# Fitting an antibody to a PilZ domain-containing protein

A histidine on one strand of the target, a PilZ domain-containing protein, sits where both chains of an antibody Fv can reach it. Around it lie polar strand residues and loops bearing prolines and a phenylalanine.

Target sequence: MPTTEKRRSTRIELDYLKVQLEWTDDNGLPRHQIVSCMDISQIGIRFECPFPFSLGSYVCITFNPGTDIAISVTGQVCRCATQALDTFHVALQINLEDAPQDFGEMN

Starting antibody: VH: EVQLEQSGAELMKPGASVKISCKATGYTSSLISAEWIKQRPGHSLEWIGEILLNRGKTYYNEKVKGKVTFTADASSNTAYMQLSSLTSEDSAVYYCARGDVDKIYWGQGTTLTVSS VL: DIELTQSPATLSVTPGDSVSLSCRASQSIYRFLHWYQQKSHESPRLLIKYATTSVSGIPSRFSGSGSGTDFTLSINSVETEDFGVYFCQQDFSLPYTFGGGTKLDIK

This is the structural model for those sequences.
């Protein structure tokens, strides 16, 4: 169980922050894309992208890609909601019990 | 702004190997990938593959499996493509393209001629 | 592999004409379609990214439209420096692919 302090953390709104995604698609092919991260909490990450993800897909998300301060976490797609034509809001659930405690506060 | 400088033209014999370099200069952005593109005279562009610089993970077009190897040297900001077992079908201009989160930059191209 | 089919193969026009170049994908690539111009003995030059997004430094006479499988590059009032070959490219799915090109020639 996370500490009680983690359970009180709020989502951090990220205005147009570009992040790198890496995953294996439904055909078993490796994929990567740059998308816009919307918000981060200690247990979840939401991003906007122009294509949908299958529920349950594992996705590695990297913040500040290509820099010496890059941070990567892996999550599992738990929601994929259509917002408009070719616009999807995707939620990753962070399944690692050791997920960075202050991850959302740094952004 | 980022600028990409590729190594010079190469004239090679069949069966040889060659290593083409792509050096990035500038520091206004952070590069995350290096891609390689082949163009034979009068033909379209063909994506050869890429290396993701954060972990060195490589992706190769199936058509070039076993022919090419990508490497990168972070200390010199240089990406490399090695082509092996050269044939006349490898004669082309080879471009490197490198991207950050917003932009893509192209090198000037390296002409490879494989002649018996 | 995702096939990109460009048409026509060659356009012959007079400076001042307006033209449209077509690119059709073999499956939906959403908005992951980019347009390049290539002049003889030069590297490709990005004109339009993500189907419709203008690139800094590119003349406003270039515009892009479409999503899914059908895409168009429009050049309003062609200028003499616009002659060359135009390629579409997808980066939705590996391997990335290019169209066969449309050659824009002076009539």
């Amino acid at each position: 169980m996370p500490t009680t302090e983690k359970r009180r953390s709020t989502r951090i709104e990220l205005d147009y922050l570009k992040v790198q995604l890496e995953w294996t698609d439904d055909n078993g092919l490796p994929r990567h894309q740059i998308v816009s991260c919307m918000d981060i909490s200690q247990i979840g990450i939401r991003f906007e992208c122009p294509f949908p993800f299958s529920l349950g897909s594992y996705v590695c998300i990297t913040f500040n890609p290509g820099t010496d301060i890059a941070i990567s976490v892996t999550g599992q797609v738990c929601r994929c909601a259509t917002q408009a034509l070719d616009t999807f809001h995707v939620a990753l659930q962070i399944n690692l019990e050791d997920a960075p405690q202050d991850f959302g506060e740094m952004n | 702004e980022v600028q990409l400088e590729q190594s010079g033209a190469e004239l090679m014999k069949p069966g040889a190997s060659v290593k083409i370099s792509c050096k990035a200069t500038g520091y206004t952005s952070s590069l995350i990938s290096a891609e390689w593109i082949k163009q034979r005279p009068g033909h379209s562009l063909e994506w050869i593959g890429e290396i993701l610089l954060n972990r060195g993970k490589t992706y190769y077009n199936e058509k070039v499996k076993g022919k090419v190897t990508f490497t990168a040297d972070a200390s010199s900001n240089t990406a490399y493509m090695q082509l092996s077992s050269l044939t006349s079908e490898d004669s082309a201009v080879y471009y490197c393209a490198r991207g950050d989160v917003d932009k893509i930059y192209w090198g000037q191209g390296t002409t490879l001629t494989v002649s018996s | 592999d995702i096939e990109l089919t460009q048409s026509p193969a060659t356009l012959s026009v007079t400076p001042g004409d307006s033209v449209s170049l077509s690119c059709r994908a073999s499956q939906s690539i959403y908005r992951f379609l980019h347009w390049y111009q290539q002049k003889s003995h030069e590297s490709p030059r990005l004109l339009i990214k993500y189907a419709t997004t203008s690139v800094s430094g590119i003349p406003s006479r270039f515009s892009g439209s479409g999503s899914g499988t059908d895409f168009t590059l429009s050049i309003n009032s062609v200028e003499t420096e616009d002659f060359g070959v135009y390629f579409c490219q997808q980066d939705f799915s590996l391997p990335y692919t290019f169209g066969g090109g449309t050659k824009l020639d002076i009539k």

All structures and changes in binding described here come from computation, not measurement. Antibody residues are labelled heavy or light and numbered sequentially along each chain. Each variant is compared with the parent sequence, the best design so far, and its mutations are carried forward only if it improves on that parent.

## 1. Light D91L

Q: Light D91, in CDR-L3, hydrogen-bonds through its backbone to target Q33. Would light D91L hurt the binder's grip on the target?

A: Yes, it is predicted to weaken binding. Leucine keeps the backbone bond, so the contacts do not explain the loss.

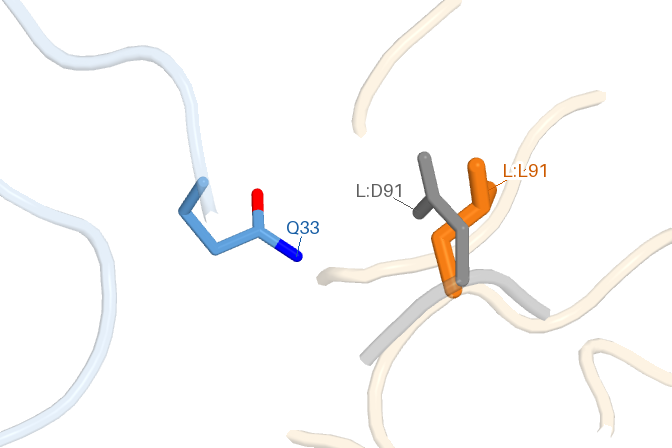
Light D91L beside target Q33, with the old side chain in gray, the new one in orange and the target in blue. Only one of the repeated predictions is pictured each time, with dashes for its possible hydrogen bonds; the text goes by what most predictions agree on, which may be fewer bonds.

## 2. Heavy E50Y and light Y30N

Q: Heavy E50, in CDR-H2, touches and hydrogen-bonds to target H32. Light Y30, in CDR-L1, rests against target P50, F51 and P52. Is heavy E50Y with light Y30N an upgrade?

A: No, a large predicted downgrade, with no reliable bound structure. Tyrosine may crowd the histidine, while asparagine may leave the nonpolar loop poorly covered. Either mutation could be responsible.

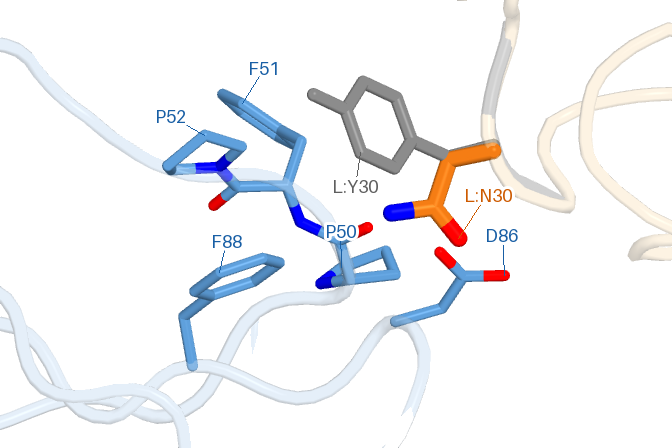
Light Y30N, overlaid on the parent's pose, with target P50, F51, P52, D86 and F88.

## 3. Heavy L52Y and light L94V

Q: Heavy L52, in CDR-H2, leans on target H32, and light L94, in CDR-L3, on target P30. Weaker or stronger: the binder with heavy L52Y and light L94V?

A: Much weaker, by prediction, and its placement is uncertain. One leucine grows and the other shrinks, so crowding at the histidine and a gap at the proline are both plausible.

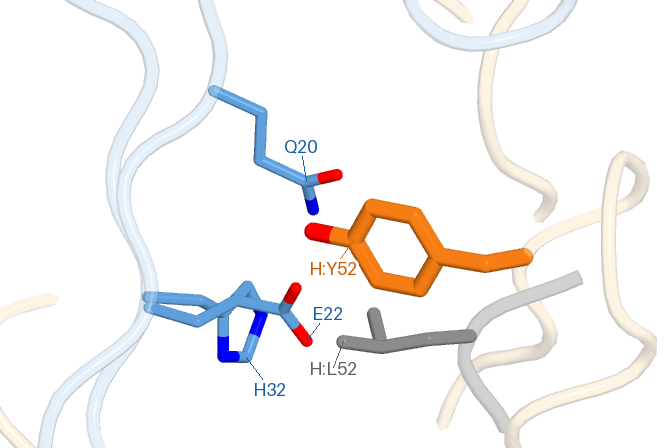
Heavy L52Y with target Q20, E22 and H32.

## 4. Heavy I32Y and light Y96S

Q: Heavy I32, in CDR-H1, contacts target I34 and P65. Light Y96, in CDR-L3, hydrogen-bonds to target H32. Would heavy I32Y with light Y96S loosen the binder's hold?

A: Yes, binding is expected to weaken. The new contacts cannot be assigned with confidence. Serine is probably too short to reach the histidine, and tyrosine may be too bulky for the isoleucine's place.

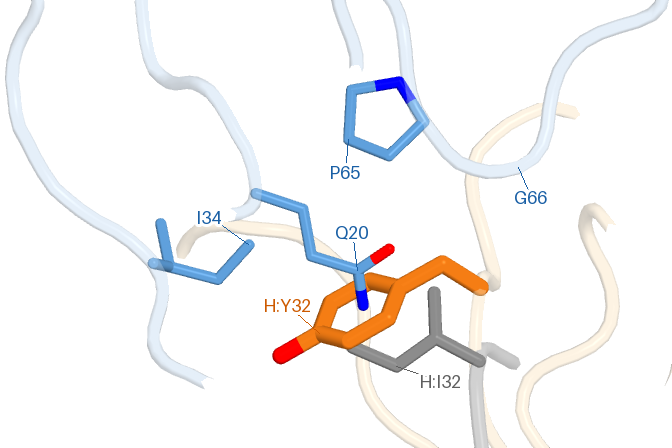
Heavy I32Y with target Q20, I34, P65 and G66.

## 5. Heavy S30N and heavy Y59H

Q: Heavy S30, in CDR-H1, only grazes target P65, G66 and T67. Heavy Y59, in CDR-H2, lies against target P30 and H32. Is heavy S30N with heavy Y59H an upgrade?

A: Yes, a predicted upgrade, and both mutations enter the parent sequence. Heavy N30 still just brushes the same loop, while heavy H59 keeps target P30 and lets go of target H32. The smaller ring may fit more comfortably, though neither mutation can be credited alone.

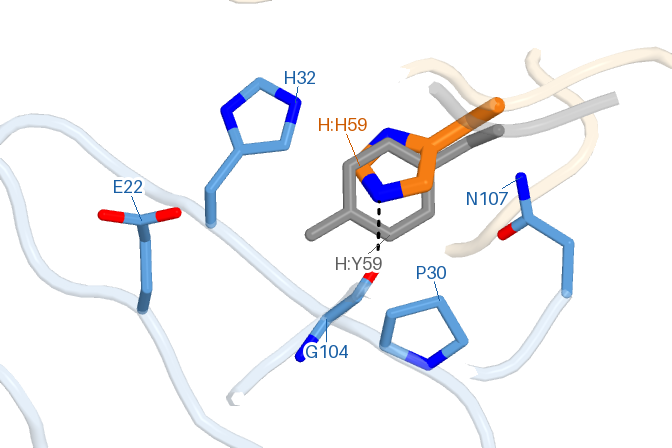
Heavy Y59H with target E22, P30, H32, G104 and N107.

## 6. Heavy H59L

Q: Heavy H59 now rests on target P30. Weaker or stronger: the binder with heavy H59L?

A: Much weaker in the prediction. Leucine still meets the proline, but contacts shift elsewhere. Heavy R55 settles against target E22, light Y30 reaches target F88, and light Y50 replaces light D91 in bonding to target Q33. Heavy I32 leaves target G66, and light F92 stops pressing on target R31. Heavy position 59 may need a flat ring with a polar group, which both histidine and tyrosine supply.

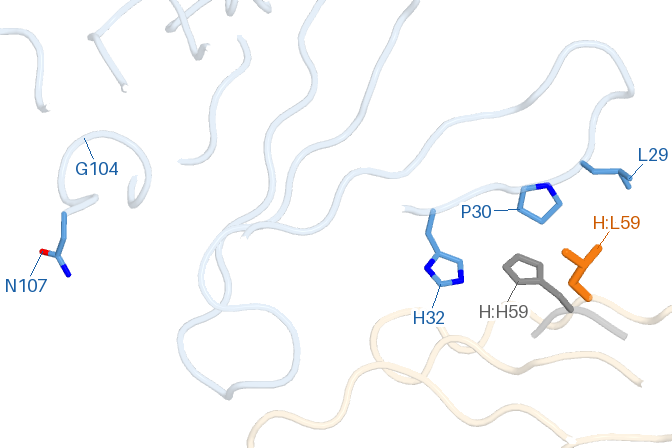
Heavy H59L with target L29, P30, H32, G104 and N107.

## 7. Heavy E50T and heavy V101D

Q: Heavy E50 hydrogen-bonds to target H32, while heavy V101, in CDR-H3, nestles against target K18, I34 and P65. Would heavy E50T with heavy V101D hurt the grip?

A: Yes, predicted binding falls sharply, and no dependable arrangement emerges. Threonine may fall short of the histidine. Despite the nearby lysine, aspartate probably pays a price for shedding water beside isoleucine and proline.

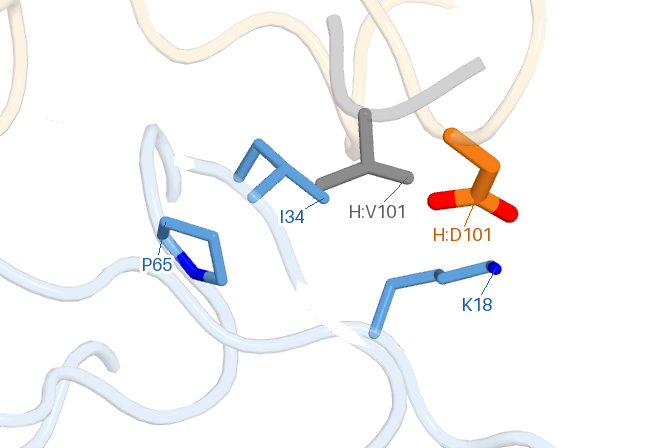
Heavy V101D with target K18, I34 and P65.

## 8. Heavy S29D

Q: Heavy S29, in CDR-H1, makes only glancing contact with target G66 and T67. Is heavy S29D an upgrade?

A: No, more of a sidegrade in predicted binding, so the parent sequence keeps serine. Aspartate stays equally peripheral, and its charge probably remains in water.

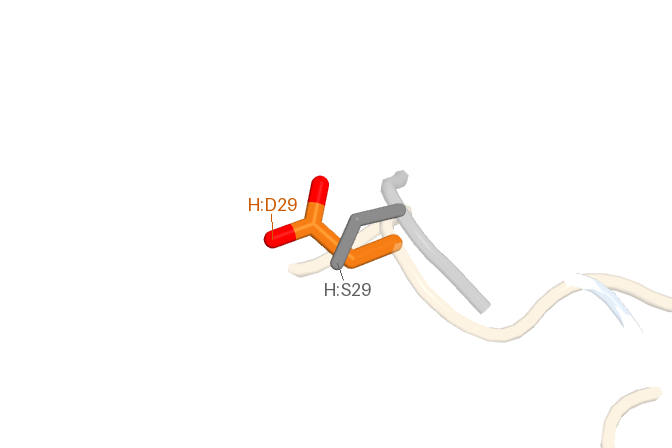
Heavy S29D, with no target residue close enough to draw.

## 9. Heavy R55P and light Y30F

Q: Heavy R55, in CDR-H2, forms a salt bridge with target E22 and a hydrogen bond with target S72. Light Y30 covers target F51 and P52. Weaker or stronger: the binder with heavy R55P and light Y30F?

A: Far weaker, as modelled. Proline makes no lasting target contact, whereas phenylalanine lies against target P50, F51 and P52. The lost salt bridge or a distorted heavy loop seems the likelier cause, but the missing tyrosine hydroxyl could also matter.

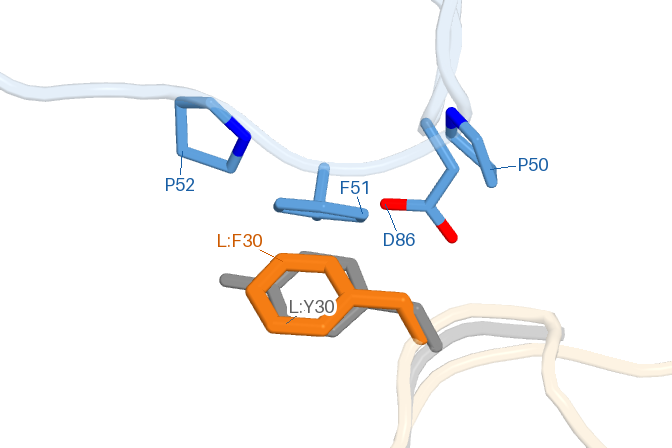
Light Y30F with target P50, F51, P52 and D86.

## 10. Heavy V101Y and light F92D

Q: Heavy V101 touches target K18, I34 and P65. Light F92, in CDR-L3, presses on target R31 and F51, and its backbone hydrogen-bonds to that arginine. Would heavy V101Y with light F92D hurt binding?

A: Yes, severely, according to the prediction, which leaves the complex's geometry unresolved. Tyrosine may overfill the valine's space, and aspartate is a poor substitute for a ring against target F51.

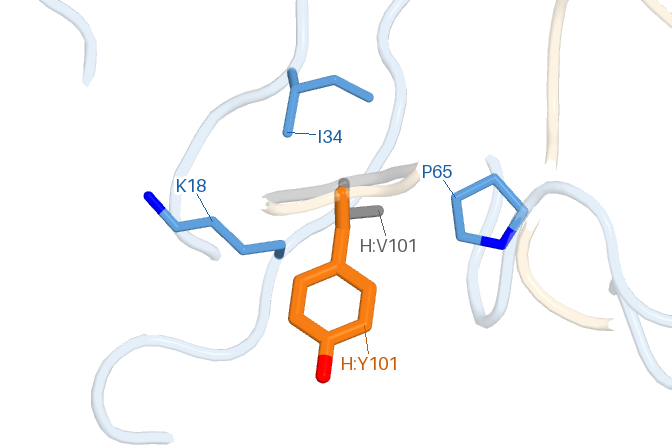
Heavy V101Y, overlaid on the parent's pose, with target K18, I34 and P65.

## 11. Heavy I32V and light F32V

Q: Heavy I32 contacts target I34, P65 and G66. Light F32, in CDR-L1, contacts target Q33, P50 and F51. Is heavy I32V with light F32V an upgrade?

A: Yes, a computed upgrade, and both valines join the parent sequence. Heavy V32 keeps target P65, and light V32 keeps target P50 and F51. Light Y50, in CDR-L2, now touches target P50 and hydrogen-bonds to target Q33, which loses its bond to light D91. Light Y30 gains target F88. Trimming bulk may let neighbours settle closer, although each mutation's share is unknown.

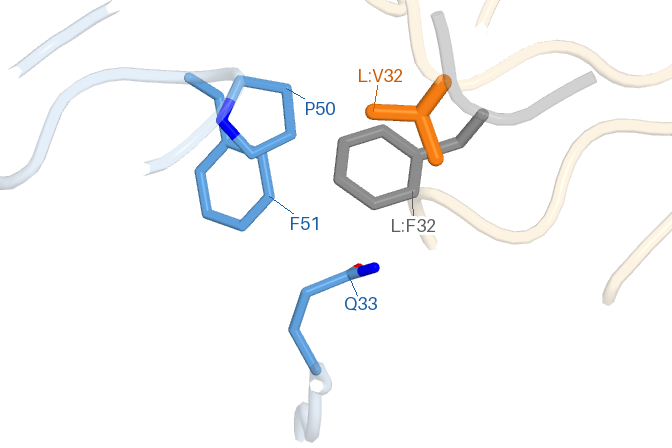
Light F32V with target Q33, P50 and F51.

## 12. Heavy L52D and heavy R55Y

Q: Heavy L52 lies against target H32, while in this parent's model heavy R55 only skims target E22, S72 and D102. Weaker or stronger: the binder with heavy L52D and heavy R55Y?

A: Much weaker is the prediction, with no trustworthy placement. Adding a negative charge and removing a positive one probably suits the surroundings of target E22 poorly, and the histidine loses a nonpolar partner.

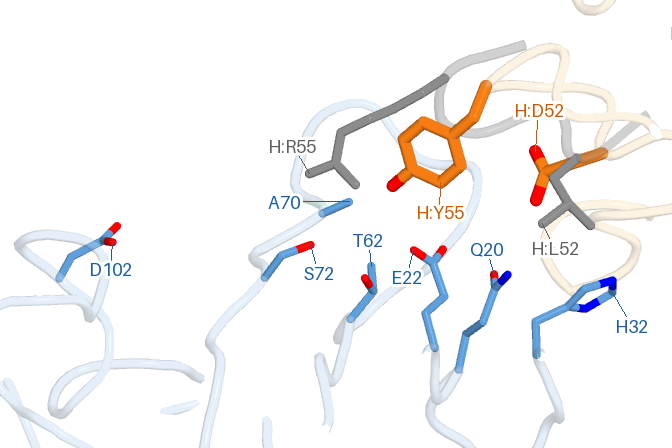
Heavy R55Y and heavy L52D with target Q20, E22, H32, T62, A70, S72 and D102.

## 13. Light R31N

Q: Light R31, in CDR-L1, touches target P50 and D86, and hydrogen-bonds to target T87 and the backbone of target D86. Would light R31N hurt the binder's grip?

A: No, it is predicted to improve it, and the parent sequence takes the mutation. Asparagine touches target D86 without those hydrogen bonds. Light S67, in the framework, gains contact with target L85, while light Y30 leaves target D86 and light F92 no longer presses on target R31. The contacts do not clearly explain the gain, though a shorter side chain may cost less to hold still.

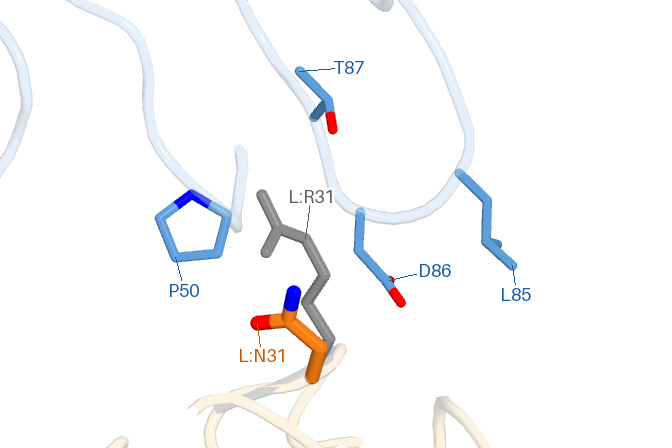
Light R31N with target P50, L85, D86 and T87.

## 14. Heavy N30H and heavy R55V

Q: Heavy N30 brushes target P65, G66 and T67, and heavy R55 again forms its salt bridge with target E22. Is heavy N30H with heavy R55V an upgrade?

A: No, a steep predicted downgrade, and the binding geometry is unclear. Valine cannot pair with glutamate as arginine does, which makes it the likelier culprit, although the new histidine may contribute.

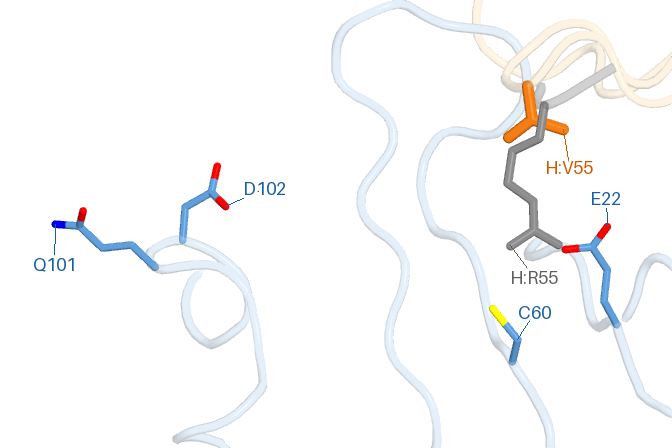
Heavy R55V with target E22, C60, Q101 and D102.

## 15. Heavy N30M and light F92T

Q: Heavy N30 sits at the fringe of target P65, G66 and T67. Light F92 meets target F51 and bonds through its backbone to target R31. Weaker or stronger: the binder with heavy N30M and light F92T?

A: It is expected to be far weaker, and its contacts are uncertain. Threonine could offer the same backbone bond, so the missing ring is a plausible cause. Methionine's effect cannot be separated from it.

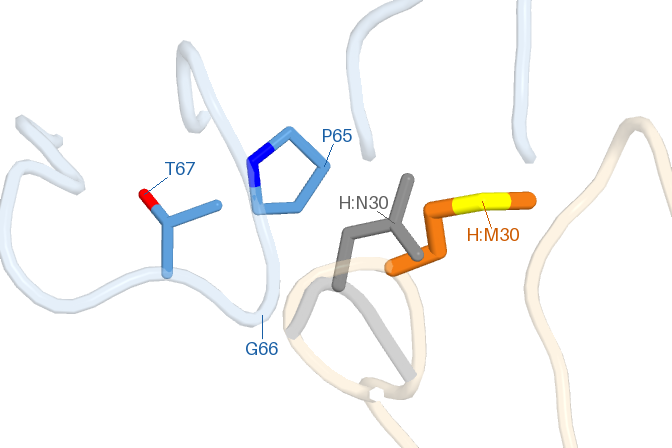
Heavy N30M, overlaid on the parent's pose, with target P65, G66 and T67.

## 16. Heavy L31E

Q: Heavy L31, in CDR-H1, scarcely reaches target G66. Would heavy L31E loosen the grip?

A: Yes, modelled binding weakens. Glutamate remains just as marginal, and heavy N54 even gains a hydrogen bond to target Q20. These contacts leave the loss unexplained; perhaps leucine helps shape its own loop.

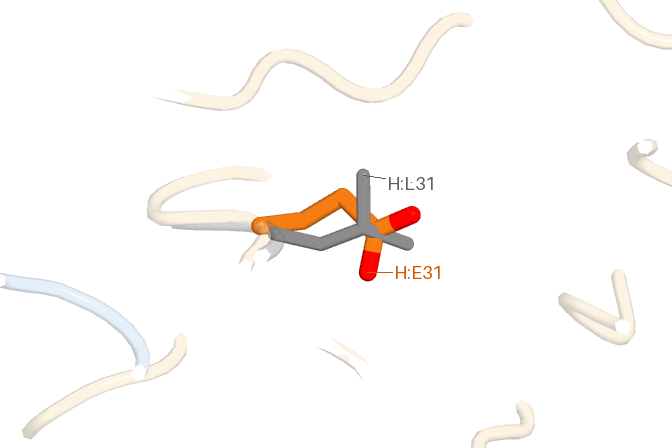
Heavy L31E, with no target residue near enough to show.

## 17. Light Y30V

Q: Light Y30 spreads across target F51, P52 and F88. Is light Y30V an upgrade?

A: No, a large downgrade in predicted binding, without a convincing bound structure. Valine is nonpolar but probably too small to span these rings. This single mutation suggests that losing the same tyrosine contributes to variant 2's result.

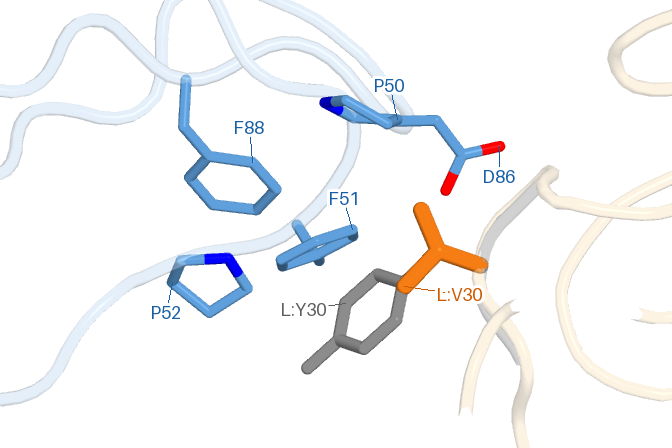
Light Y30V, overlaid on the parent's pose, with target P50, F51, P52, D86 and F88.

## What this target wants

The best design is variant 13, which carries heavy S30N, I32V and Y59H with light R31N and F32V. It is predicted to bind far better than the starting antibody, and its interface is modelled with confidence.

Final sequence: VH: EVQLEQSGAELMKPGASVKISCKATGYTSNLVSAEWIKQRPGHSLEWIGEILLNRGKTHYNEKVKGKVTFTADASSNTAYMQLSSLTSEDSAVYYCARGDVDKIYWGQGTTLTVSS VL: DIELTQSPATLSVTPGDSVSLSCRASQSIYNVLHWYQQKSHESPRLLIKYATTSVSGIPSRFSGSGSGTDFTLSINSVETEDFGVYFCQQDFSLPYTFGGGTKLDIK

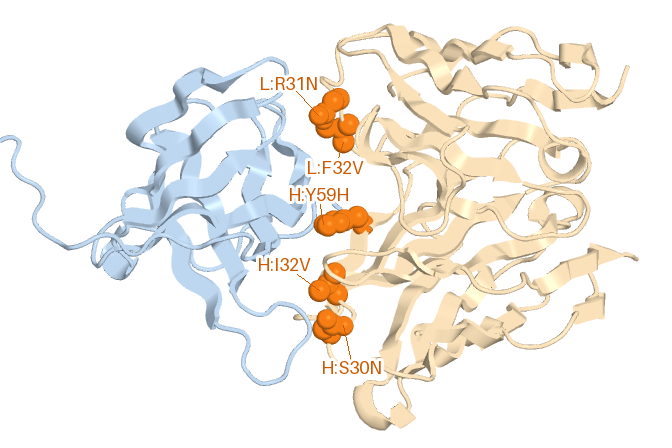
The final complex, with the target in pale blue, the binder in pale orange and side chains that differ from the start as orange spheres.

The predictions favor surrounding target H32 with hydrogen-bonding partners, heavy E50 and light Y96, beside nonpolar heavy L52. They also favor positive heavy R55 opposite target E22, compact nonpolar heavy V101 against target I34 and P65, and light L94 on target P30. Support for these choices comes from paired mutations, so each is tentative.

Around target F51, the favored side chains are aromatic at light 30 and, less certainly, light 92. Single mutations support tyrosine over valine at light 30, histidine over leucine at heavy 59, and asparagine over arginine at light 31. Valines at heavy 32 and light 32 are favored as a pair.

The predictions argue against removing those rings, giving up heavy R55, or putting acids or tyrosines at heavy 52 and 101. They also favor keeping heavy L31 and light D91, even though those side chains make little direct contact with the target.